A protein surface that mixes arginines and carboxylates with small patches of alanine poses an awkward chemical problem: a binder must cover the nonpolar areas without burying unpaired charges. The target here, a ferredoxin from Actinomycetes, presented such a surface on its helices and an adjoining loop.

Target sequence: MLPTRELIDSLSMHAALDTETLASVVDALSDCEEAVTACSAGMLGEQDIDRMRLSVLHDLDCGDVVVATRRLLTRATSDDSALIAAQLEVCLMACRRSHDACSRTASVHEHCRLCAAATDRAADACRRALDALRS

Starting antibody Fv: VH: QVQLQESGPGLVKPSETLSLTCTVSGFSSDDNTVHWVRQAPGKGLEWLGVINSDEETVYNTPFTSRLTISVDTSKNQFSLKLSSVTAADTAVYYCARDESFPTLHWGQGTLVTVSS VL: EIVLTQSPDFQSVTPKEKVTITCRASQSIGNDLHWYQQKPDQSPKLLIKHANMLLSGIPSRFSGSGSGTDFTLTINSLEAEDAATYYCQQFYSLPWTFGQGTKLEIK

Folding the sequences together gives this model.
């Protein structure tokens, strides 16, 4: 796997975000995608699937949004900070919804714990990137 | 206003059962996950166990034979019972609720002394 | 059970000095580590989550670093109010465990 920081540094462009911020967010989103994917499968195996149904949907939605956001940020040679900020807002919302769903059982179920931790880190990374864009 | 209030006897005799309650209020969600943590005087923090609103529990291994954590969801009241206590069980006992995993909201703690 | 070993156990420090506290885990825990501050007769107060994420309202002189097994809490310019006991705590797996604590006192 190529280090994200080295990939971004190779682009040598006037990016909307600095390399450290971009690499940090991209890495957090990659971890998040893996965690929500595993968690959605884990929730389907839980005893009370009827109560988990919405949580599974939040995980799946988060996964899709996170992948799109990660790809956009990896190409962050663009000065289109408005597009990047809009996508980060959606990503932050999706991460928070998945995090809230996983938090309910995170202290008891390992797949929910991993998801809640990863989505919390991803949400924080998105928020920090938004703050940097608007400063 | 968010509140966790621990309550119980301040003094318990050796070999008896220590009983505590933690009442949770002021949170926007009815789903409560509550941890119990204790701290012997002048010592560090020790995690005892956790329970969620579905009554699923996990206990720290040394306590599995003596510890019972339960919940009355109609009152948002969480209970801890520790049987066969000794002086080593003297501690400040905290309850703490999952706020936004992995972040906890801690109660103020209650001292329980085990003394003959 | 994951054992967390802090160093040092105790440190007496002068205001404005840089303070470094370490926490070593007996196995890799990724970034699943908290740093807490506890003052006498108070509940633990969370300073840093996920090893390096400073909570809102915590002074910027506090920072955390590390991943895997080796973690560091840094106070870059100690203030008198920072005299307290500091604990690391892992949330990687149950049972949750804490380091033994590091007590900071002001000279």
């Amino acid at each position: 796997m190529l280090p994200t920081r080295e990939l971004i540094d190779s682009l040598s462009m006037h990016a909307a975000l600095d390399t450290e911020t971009l690499a940090s967010v991209v890495d957090a989103l990659s971890d998040c995608e893996e965690a929500v994917t595993a968690c959605s499968a884990g929730m389907l195996g839980e005893q009370d699937i009827d109560r988990m149904r919405l949580s599974v949907l939040h995980d799946l939605d988060c996964g899709d949004v996170v992948v799109a956001t990660r790809r956009l940020l990896t190409r962050a040679t663009s000065d289109d900070s408005a597009l990047i900020a809009a996508q980060l807002e959606v990503c932050l919302m999706a991460c928070r919804r998945s995090h809230d769903a996983c938090s309910r059982t995170a202290s008891v179920h390992e797949h929910c714990r991993l998801c809640a931790a990863a989505t919390d880190r991803a949400a924080d990374a998105c928020r920090r990137a938004l703050d940097a864009l608007r400063s | 206003q968010v509140q966790l209030q621990e309550s119980g006897p301040g003094l318990v005799k050796p070999s008896e059962t220590l009983s505590l309650t933690c009442t949770v209020s002021g949170f926007s969600s009815d789903d409560n996950t509550v941890h119990w943590v204790r701290q012997a005087p002048g010592k560090g923090l020790e995690w005892l166990g956790v329970i969620n609103s579905d009554e699923e529990t996990v206990y720290n291994t040394p306590f599995t034979s003596r510890l019972t954590i339960s919940v009355d969801t109609s009152k948002n009241q969480f209970s801890l019972k520790l049987s066969s206590v000794t002086a080593a069980d003297t501690a400040v006992y905290y309850c703490a609720r999952d706020e936004s995993f992995p972040t906890l909201h801690w109660g103020q703690g209650t001292l329980v002394t085990v003394s003959s | 059970e994951i054992v967390l070993t802090q160093s040092p156990d105790f440190q007496s420090v002068t205001p404005k000095e840089k303070v470094t506290i370490t926490c070593r885990a007996s196995q890799s825990i990724g970034n699943d580590l908290h740093w807490y501050q506890q003052k006498p007769d108070q509940s633990p107060k969370l300073l840093i989550k996920h090893a390096n994420m400073l909570l809102s309202g915590i002074p910027s002189r506090f920072s955390g670093s590390g991943s895997g097994t080796d973690f560091t809490l840094t106070i870059n310019s100690l203030e008198a109010e920072d005299a307290a006991t500091y604990y690391c705590q892992q949330f990687y797996s149950l049972p949750w465990t804490f380091g033994q604590g590091t007590k900071l006192e002001i000279k």

Residues were numbered sequentially along each chain, without an antibody numbering scheme. All structures were modeled, so every effect on binding was a prediction rather than a measurement. In each round, a script mutated the best design so far, the incumbent, and the variant was compared with it.

## Round 1

Heavy-chain V58A/P102L with light-chain F91I was strongly disfavored by the calculation. In the incumbent, heavy-chain V58 rested against target V108, heavy-chain P102 grazed target D120, and light-chain F91 brushed target R113 and A117. The variant could not be placed reliably on the target, leaving the cause unresolved. The starting design was retained.

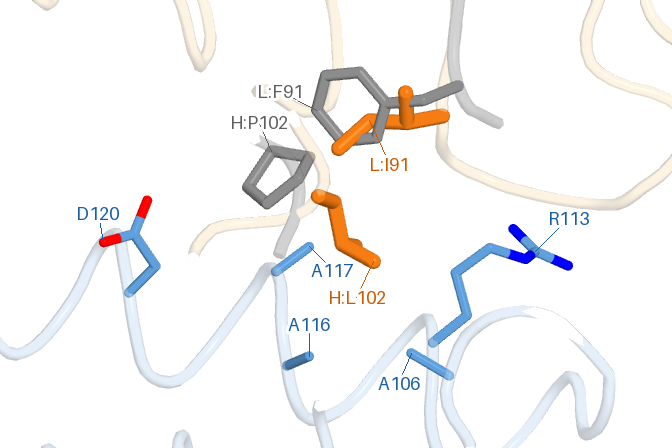
Heavy-chain P102L and light-chain F91I near target R113, A117 and D120, with old side chains gray, new ones orange and target residues blue. The close-ups each come from a single predicted structure, whose polar contacts are dashed; the text counts only contacts that most of the models share.

## Round 2

With heavy-chain F101R and light-chain H50R, predicted affinity was far lower. The heavy-chain phenylalanine had lain against target S103, A106, R113 and A116, while the light-chain histidine hydrogen-bonded to target D120 beside R121. No dependable binding mode emerged. Both new arginines may have been repelled by those of the target, and neither was kept.

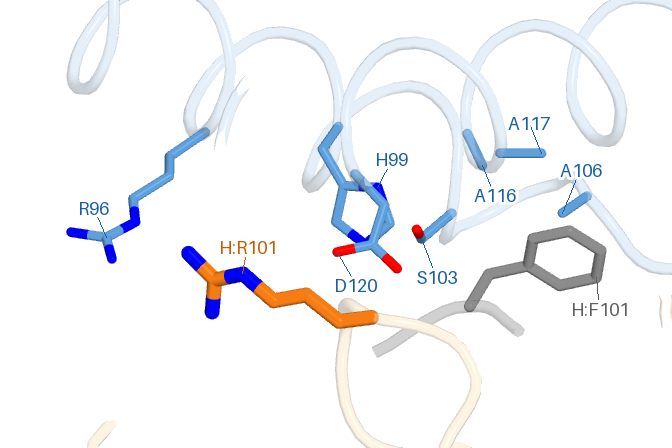
Heavy-chain F101R among target H99, S103, A106, A116 and A117.

## Round 3

Heavy-chain D31Q with light-chain N31K was predicted to boost binding greatly. Heavy-chain Q31 stayed against target R104 but gave up the aspartate's salt bridge. Light-chain N31 had lacked a stable partner, whereas K31 lay along target R121; light-chain M53 also reached target A125. Added packing, perhaps through lysine's methylene groups, may have outweighed the lost ion pair, although neither mutation was tested alone. Both were carried forward.

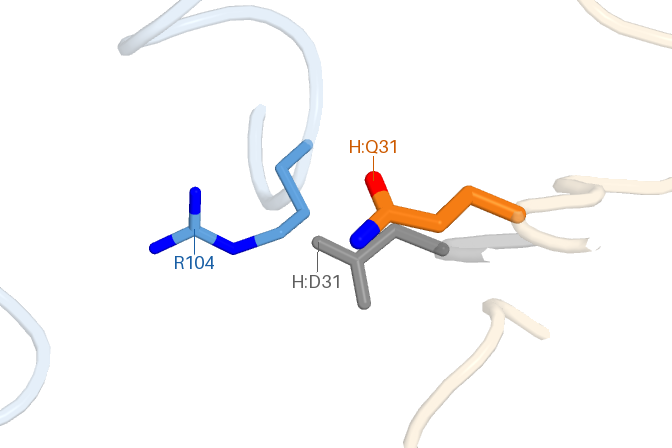
Heavy-chain D31Q beside target R104.

## Round 4

Heavy-chain F101Y with light-chain G30R/Y92V was expected to enhance affinity. Heavy-chain Y101 preserved the backbone hydrogen bond to target H99 and the packing against A106, R113, A116 and A117. Light-chain V92 kept the backbone hydrogen bond to target R113 but lost contact with L114, and light-chain R30, like the glycine, found no consistent partner. The contacts did not explain the gain. This variant became the incumbent.

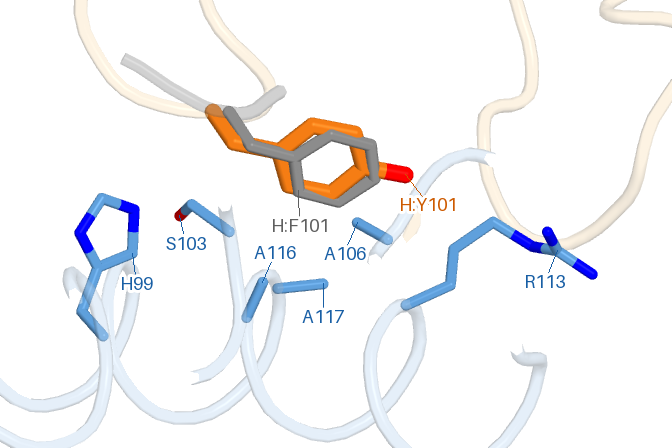
Heavy-chain F101Y with target H99, A106, R113, A116 and A117.

## Round 5

Light-chain K49R/M53E was predicted to destabilize the complex severely. The framework residue K49 had formed salt bridges with target D120 and D124, and M53 had stretched across target R121, D124, A125 and R128. The variant's position was uncertain. Arginine preserved charge but altered geometry, while glutamate plausibly brought an unwelcome carboxylate near target D124. The pair was discarded.

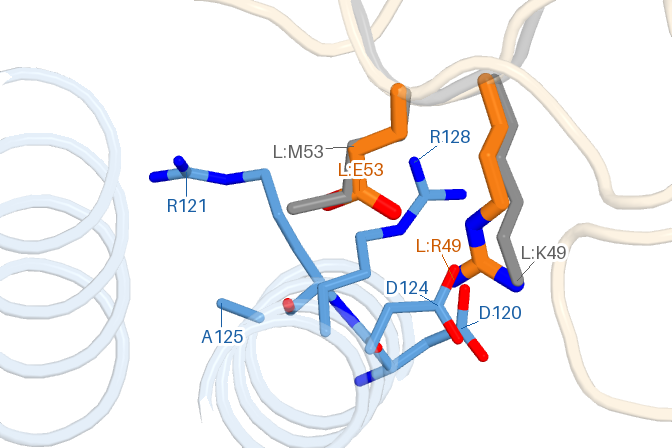
Light-chain K49R/M53E, laid onto the earlier design's pose, near target D120, R121, D124, A125 and R128.

## Round 6

For heavy-chain P102G with light-chain H50P/L94D, predicted affinity was much lower. Heavy-chain P102 had contacted target D120, light-chain H50 had hydrogen-bonded to that aspartate, and light-chain L94 had covered target S107 and R113. No trustworthy arrangement was obtained, but proline could not supply histidine's side-chain hydrogen bond, and glycine and aspartate offered less nonpolar surface. The incumbent stood.

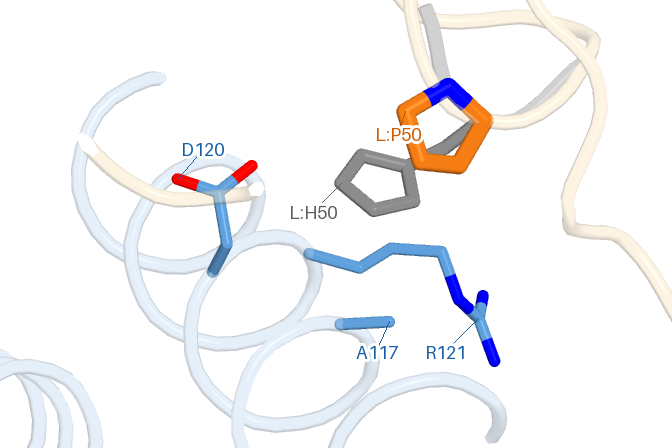
Light-chain H50P, superposed on the earlier design's pose, with target A117, D120 and R121.

## Round 7

Light-chain L54E/S93D/L94E was expected to reduce affinity sharply and was dropped. Previously, L54 made a backbone hydrogen bond with target R128, S93 skimmed target R113, and L94 leaned on target S107 and R113. The variant had no well-defined placement. Nearby target arginines were apparently not enough to repay the cost of stripping water from the added carboxylates.

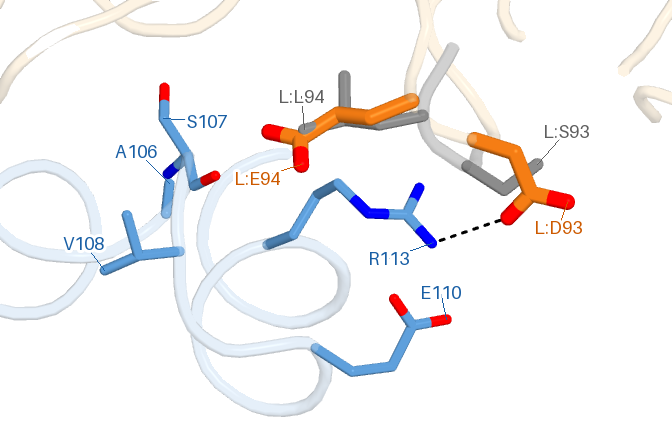
Light-chain S93D/L94E near target S107, E110 and R113.

## Round 8

Light-chain D32F/F91I/V92Y was disfavored by the calculation. D32, initially paired with target R113 and R121, by now only grazed target A117; F32 covered both A117 and L114. However, I91 largely withdrew from target A117, and Y92 met target L114 but lost the backbone hydrogen bond to R113. Light-chain R30 gained salt bridges to target D31 and E34, while the charge of light-chain K31 approached target R121. The losses and this repulsion may have dominated. Nothing was carried forward.

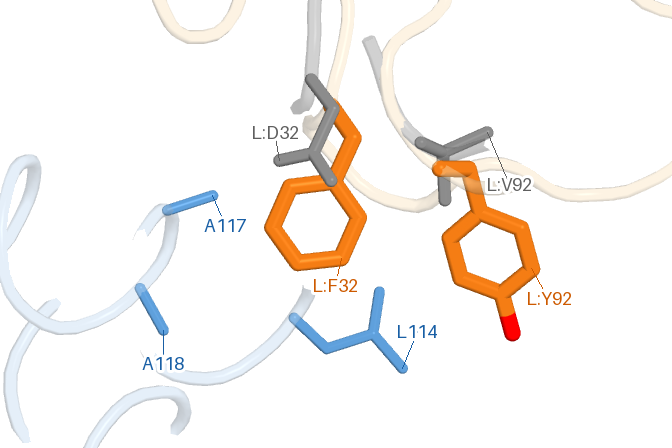
Light-chain D32F/V92Y with target L114, A117 and A118.

## Round 9

Heavy-chain Q31D/Y101D was predicted to diminish binding markedly. Q31 had touched target R104, and Y101 had occupied the patch formed by target A106, R113, A116 and A117. No reliable complex was modeled. Replacing a ring with a short, charged side chain on this alanine-rich surface was a likely liability, consistent with round 2, although the reversion at position 31 could have contributed. The incumbent was unchanged.

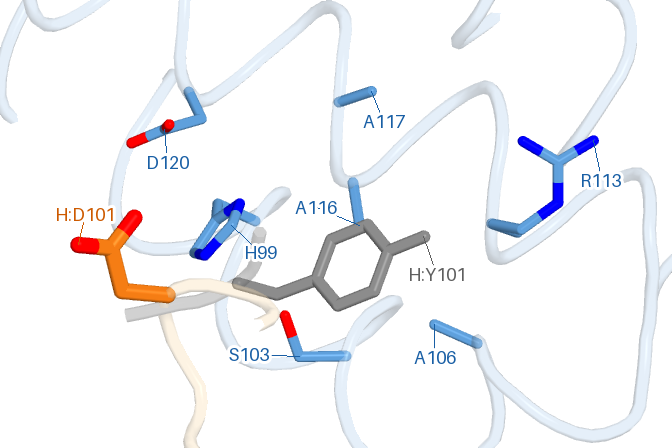
Heavy-chain Y101D among target A106, R113, A116, A117 and D120.

## Round 10

Heavy-chain D54S/S100L with light-chain M53D was heavily disfavored by the calculation and set aside. Heavy-chain D54 had paired with target R51, and heavy-chain S100 had made only glancing contact with target H99 and D120. The new contacts could not be established. Serine could not keep the salt bridge and, as in round 5, an acid at light-chain 53 probably substituted poorly for methionine's broad packing.

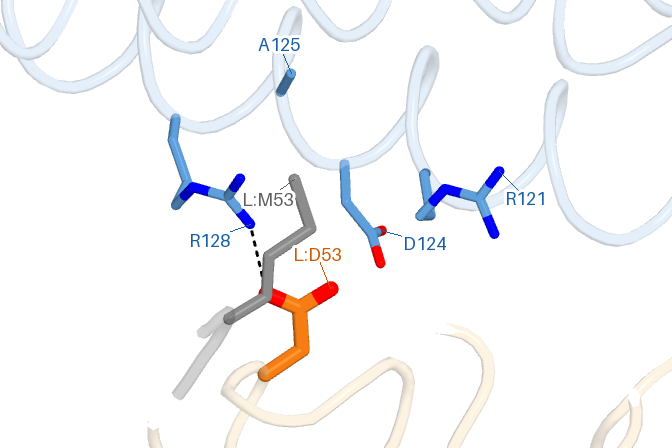
Light-chain M53D beside target R121, D124, A125 and R128.

## Round 11

With heavy-chain Q31D/Y101F and light-chain D32N, predicted affinity was higher. Heavy-chain F101 kept the tyrosine's contacts, heavy-chain D31 loosened contact with target R104, and light-chain N32 still only brushed target A117. Elsewhere, light-chain R30 gained a salt bridge to target E34, and light-chain V92 reached target L114. Removing the charge at light-chain 32 may have freed the neighboring arginine, as round 8 also suggested, but this effect was not isolated. All three mutations entered the incumbent.

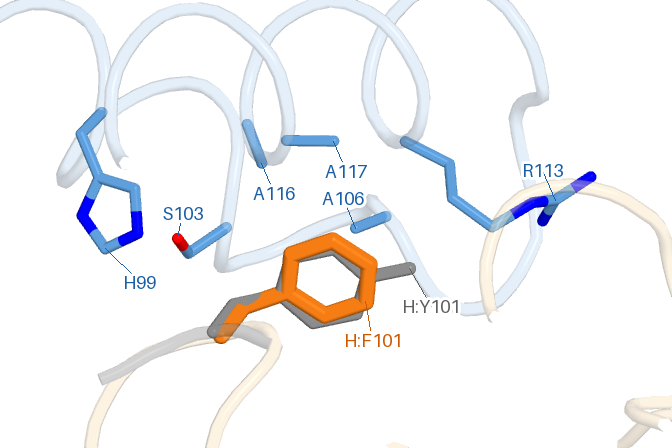
Heavy-chain Y101F with target H99, A106, R113, A116 and A117.

## Round 12

Light-chain M53L/F91R/L94A was predicted to destabilize the complex substantially. L53 retained target R121 and D124 but missed A125 and R128. R91 exchanged packing on target A117 for hydrogen bonds with S107 and R113, and A94 no longer reached target R113. Heavy-chain contacts also rearranged, gaining a salt bridge to target R51 and losing one to R104. The new polar contacts seemingly failed to compensate for lost packing, and the variant was rejected.

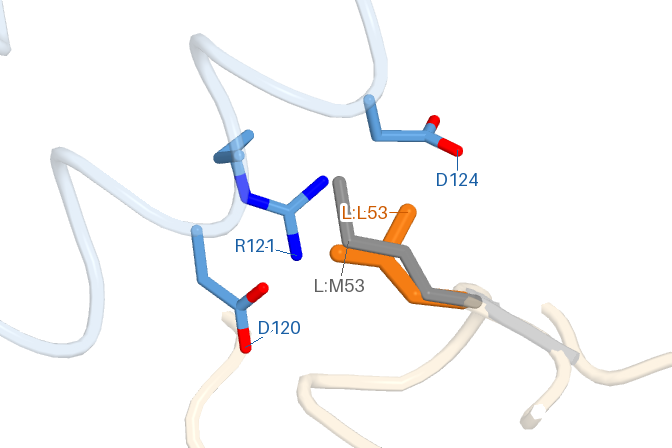
Light-chain M53L near target D120, R121 and D124, with the old binder laid onto the new pose.

## Round 13

Light-chain R30N/K49M/L94W was expected to reduce affinity. N30 forfeited the salt bridges to target D31 and E34, and M49 replaced those to target D120 and D124 with simple contact at D124. W94 kept leucine's contact with target R113, and added packing against S107 and a hydrogen bond to its backbone. Heavy-chain E56 paired with target R51, while heavy-chain D54 released target R104. The lost ion pairs probably outweighed the gains, and the incumbent remained.

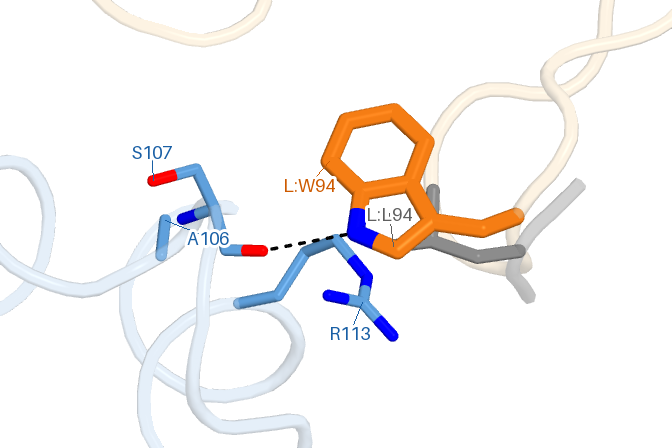
Light-chain L94W beside target A106, S107 and R113.

## Round 14

For heavy-chain N52H/E56Q with light-chain N32R, predicted affinity was far lower. Heavy-chain N52 had hydrogen-bonded to target S107, and heavy-chain E56 had rested on target V108; both replacements met target R104 instead, with the histidine also touching D100. Light-chain R32 formed a new salt bridge to target D120. The antibody sat differently overall, suggesting that these contacts belonged to a less favorable binding mode. The mutations were not adopted.

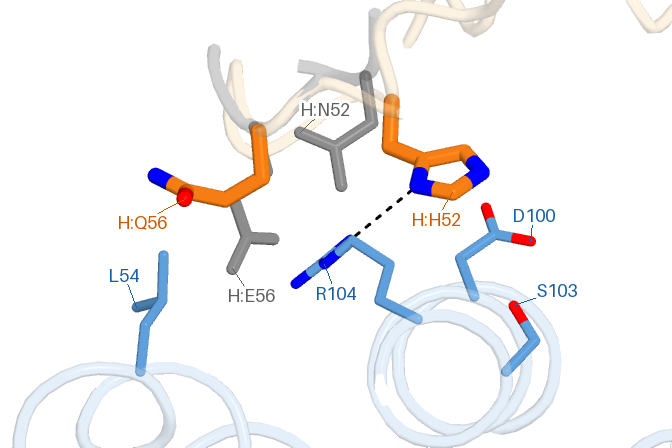
Heavy-chain N52H/E56Q near target D100, S103 and R104, with the old binder superposed on the new pose.

## Round 15

Heavy-chain S53D/V58F with light-chain L54D was predicted to diminish binding. Heavy-chain D53 lost serine's marginal contact with target R104, and heavy-chain F58, despite its size, lost valine's contact with target V108. Light-chain D54 merely grazed target R128, without the earlier backbone hydrogen bond. New packing of light-chain H50 against target D120 apparently did not offset these losses, and the incumbent was kept.

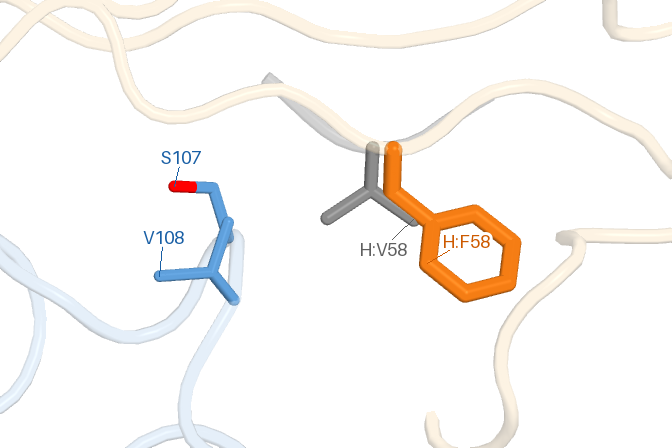
Heavy-chain V58F with target S107 and V108.

## Final design and site preferences

The round 11 design was the best overall, with much higher predicted affinity than the start and a confidently modeled interface. It carried light-chain G30R/N31K/D32N/Y92V, while its heavy chain had returned to the starting sequence.

Final antibody Fv: VH: QVQLQESGPGLVKPSETLSLTCTVSGFSSDDNTVHWVRQAPGKGLEWLGVINSDEETVYNTPFTSRLTISVDTSKNQFSLKLSSVTAADTAVYYCARDESFPTLHWGQGTLVTVSS VL: EIVLTQSPDFQSVTPKEKVTITCRASQSIRKNLHWYQQKPDQSPKLLIKHANMLLSGIPSRFSGSGSGTDFTLTINSLEAEDAATYYCQQFVSLPWTFGQGTKLEIK

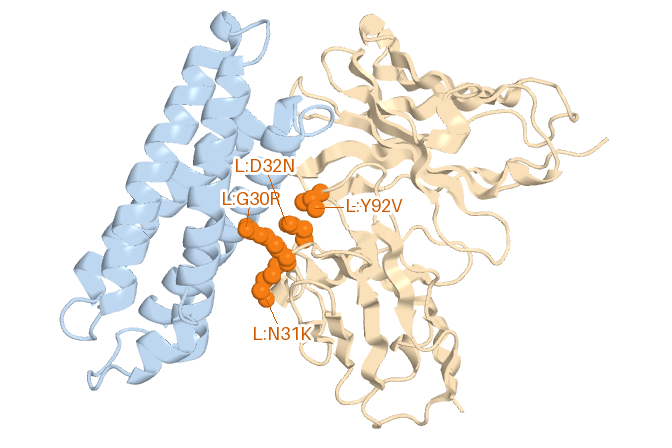
The whole final complex, with the target pale blue, the binder pale orange and side chains differing from the start as orange spheres.

Because mutations were always combined, preferences at single positions remained inferences. The predictions favored phenylalanine or tyrosine at heavy-chain 101, over target A106, R113, A116 and A117, supported by nonpolar light-chain F91, V92 and L94. Along the target helix from D120 to R128, they favored positive light-chain K49 opposite the aspartates, hydrogen-bonding H50, and the long, flexible side chains of K31 and M53. Light-chain R30 suited target D31 and E34, with neutral light-chain N32 alongside. On the heavy-chain side, favored designs kept acidic D54 near target R51 and R104, polar N52 at target S107, and compact V58 against target V108.

The calculations disfavored combinations that placed charge at heavy-chain 101 or light-chain 91, put acids at light-chain 53, 54 or 94, replaced light-chain H50, or removed the salt bridges of light-chain R30 and K49. Overall, they favored preserving nonpolar packing, including against the target's arginines, while adding complementary charge at the edge of the site.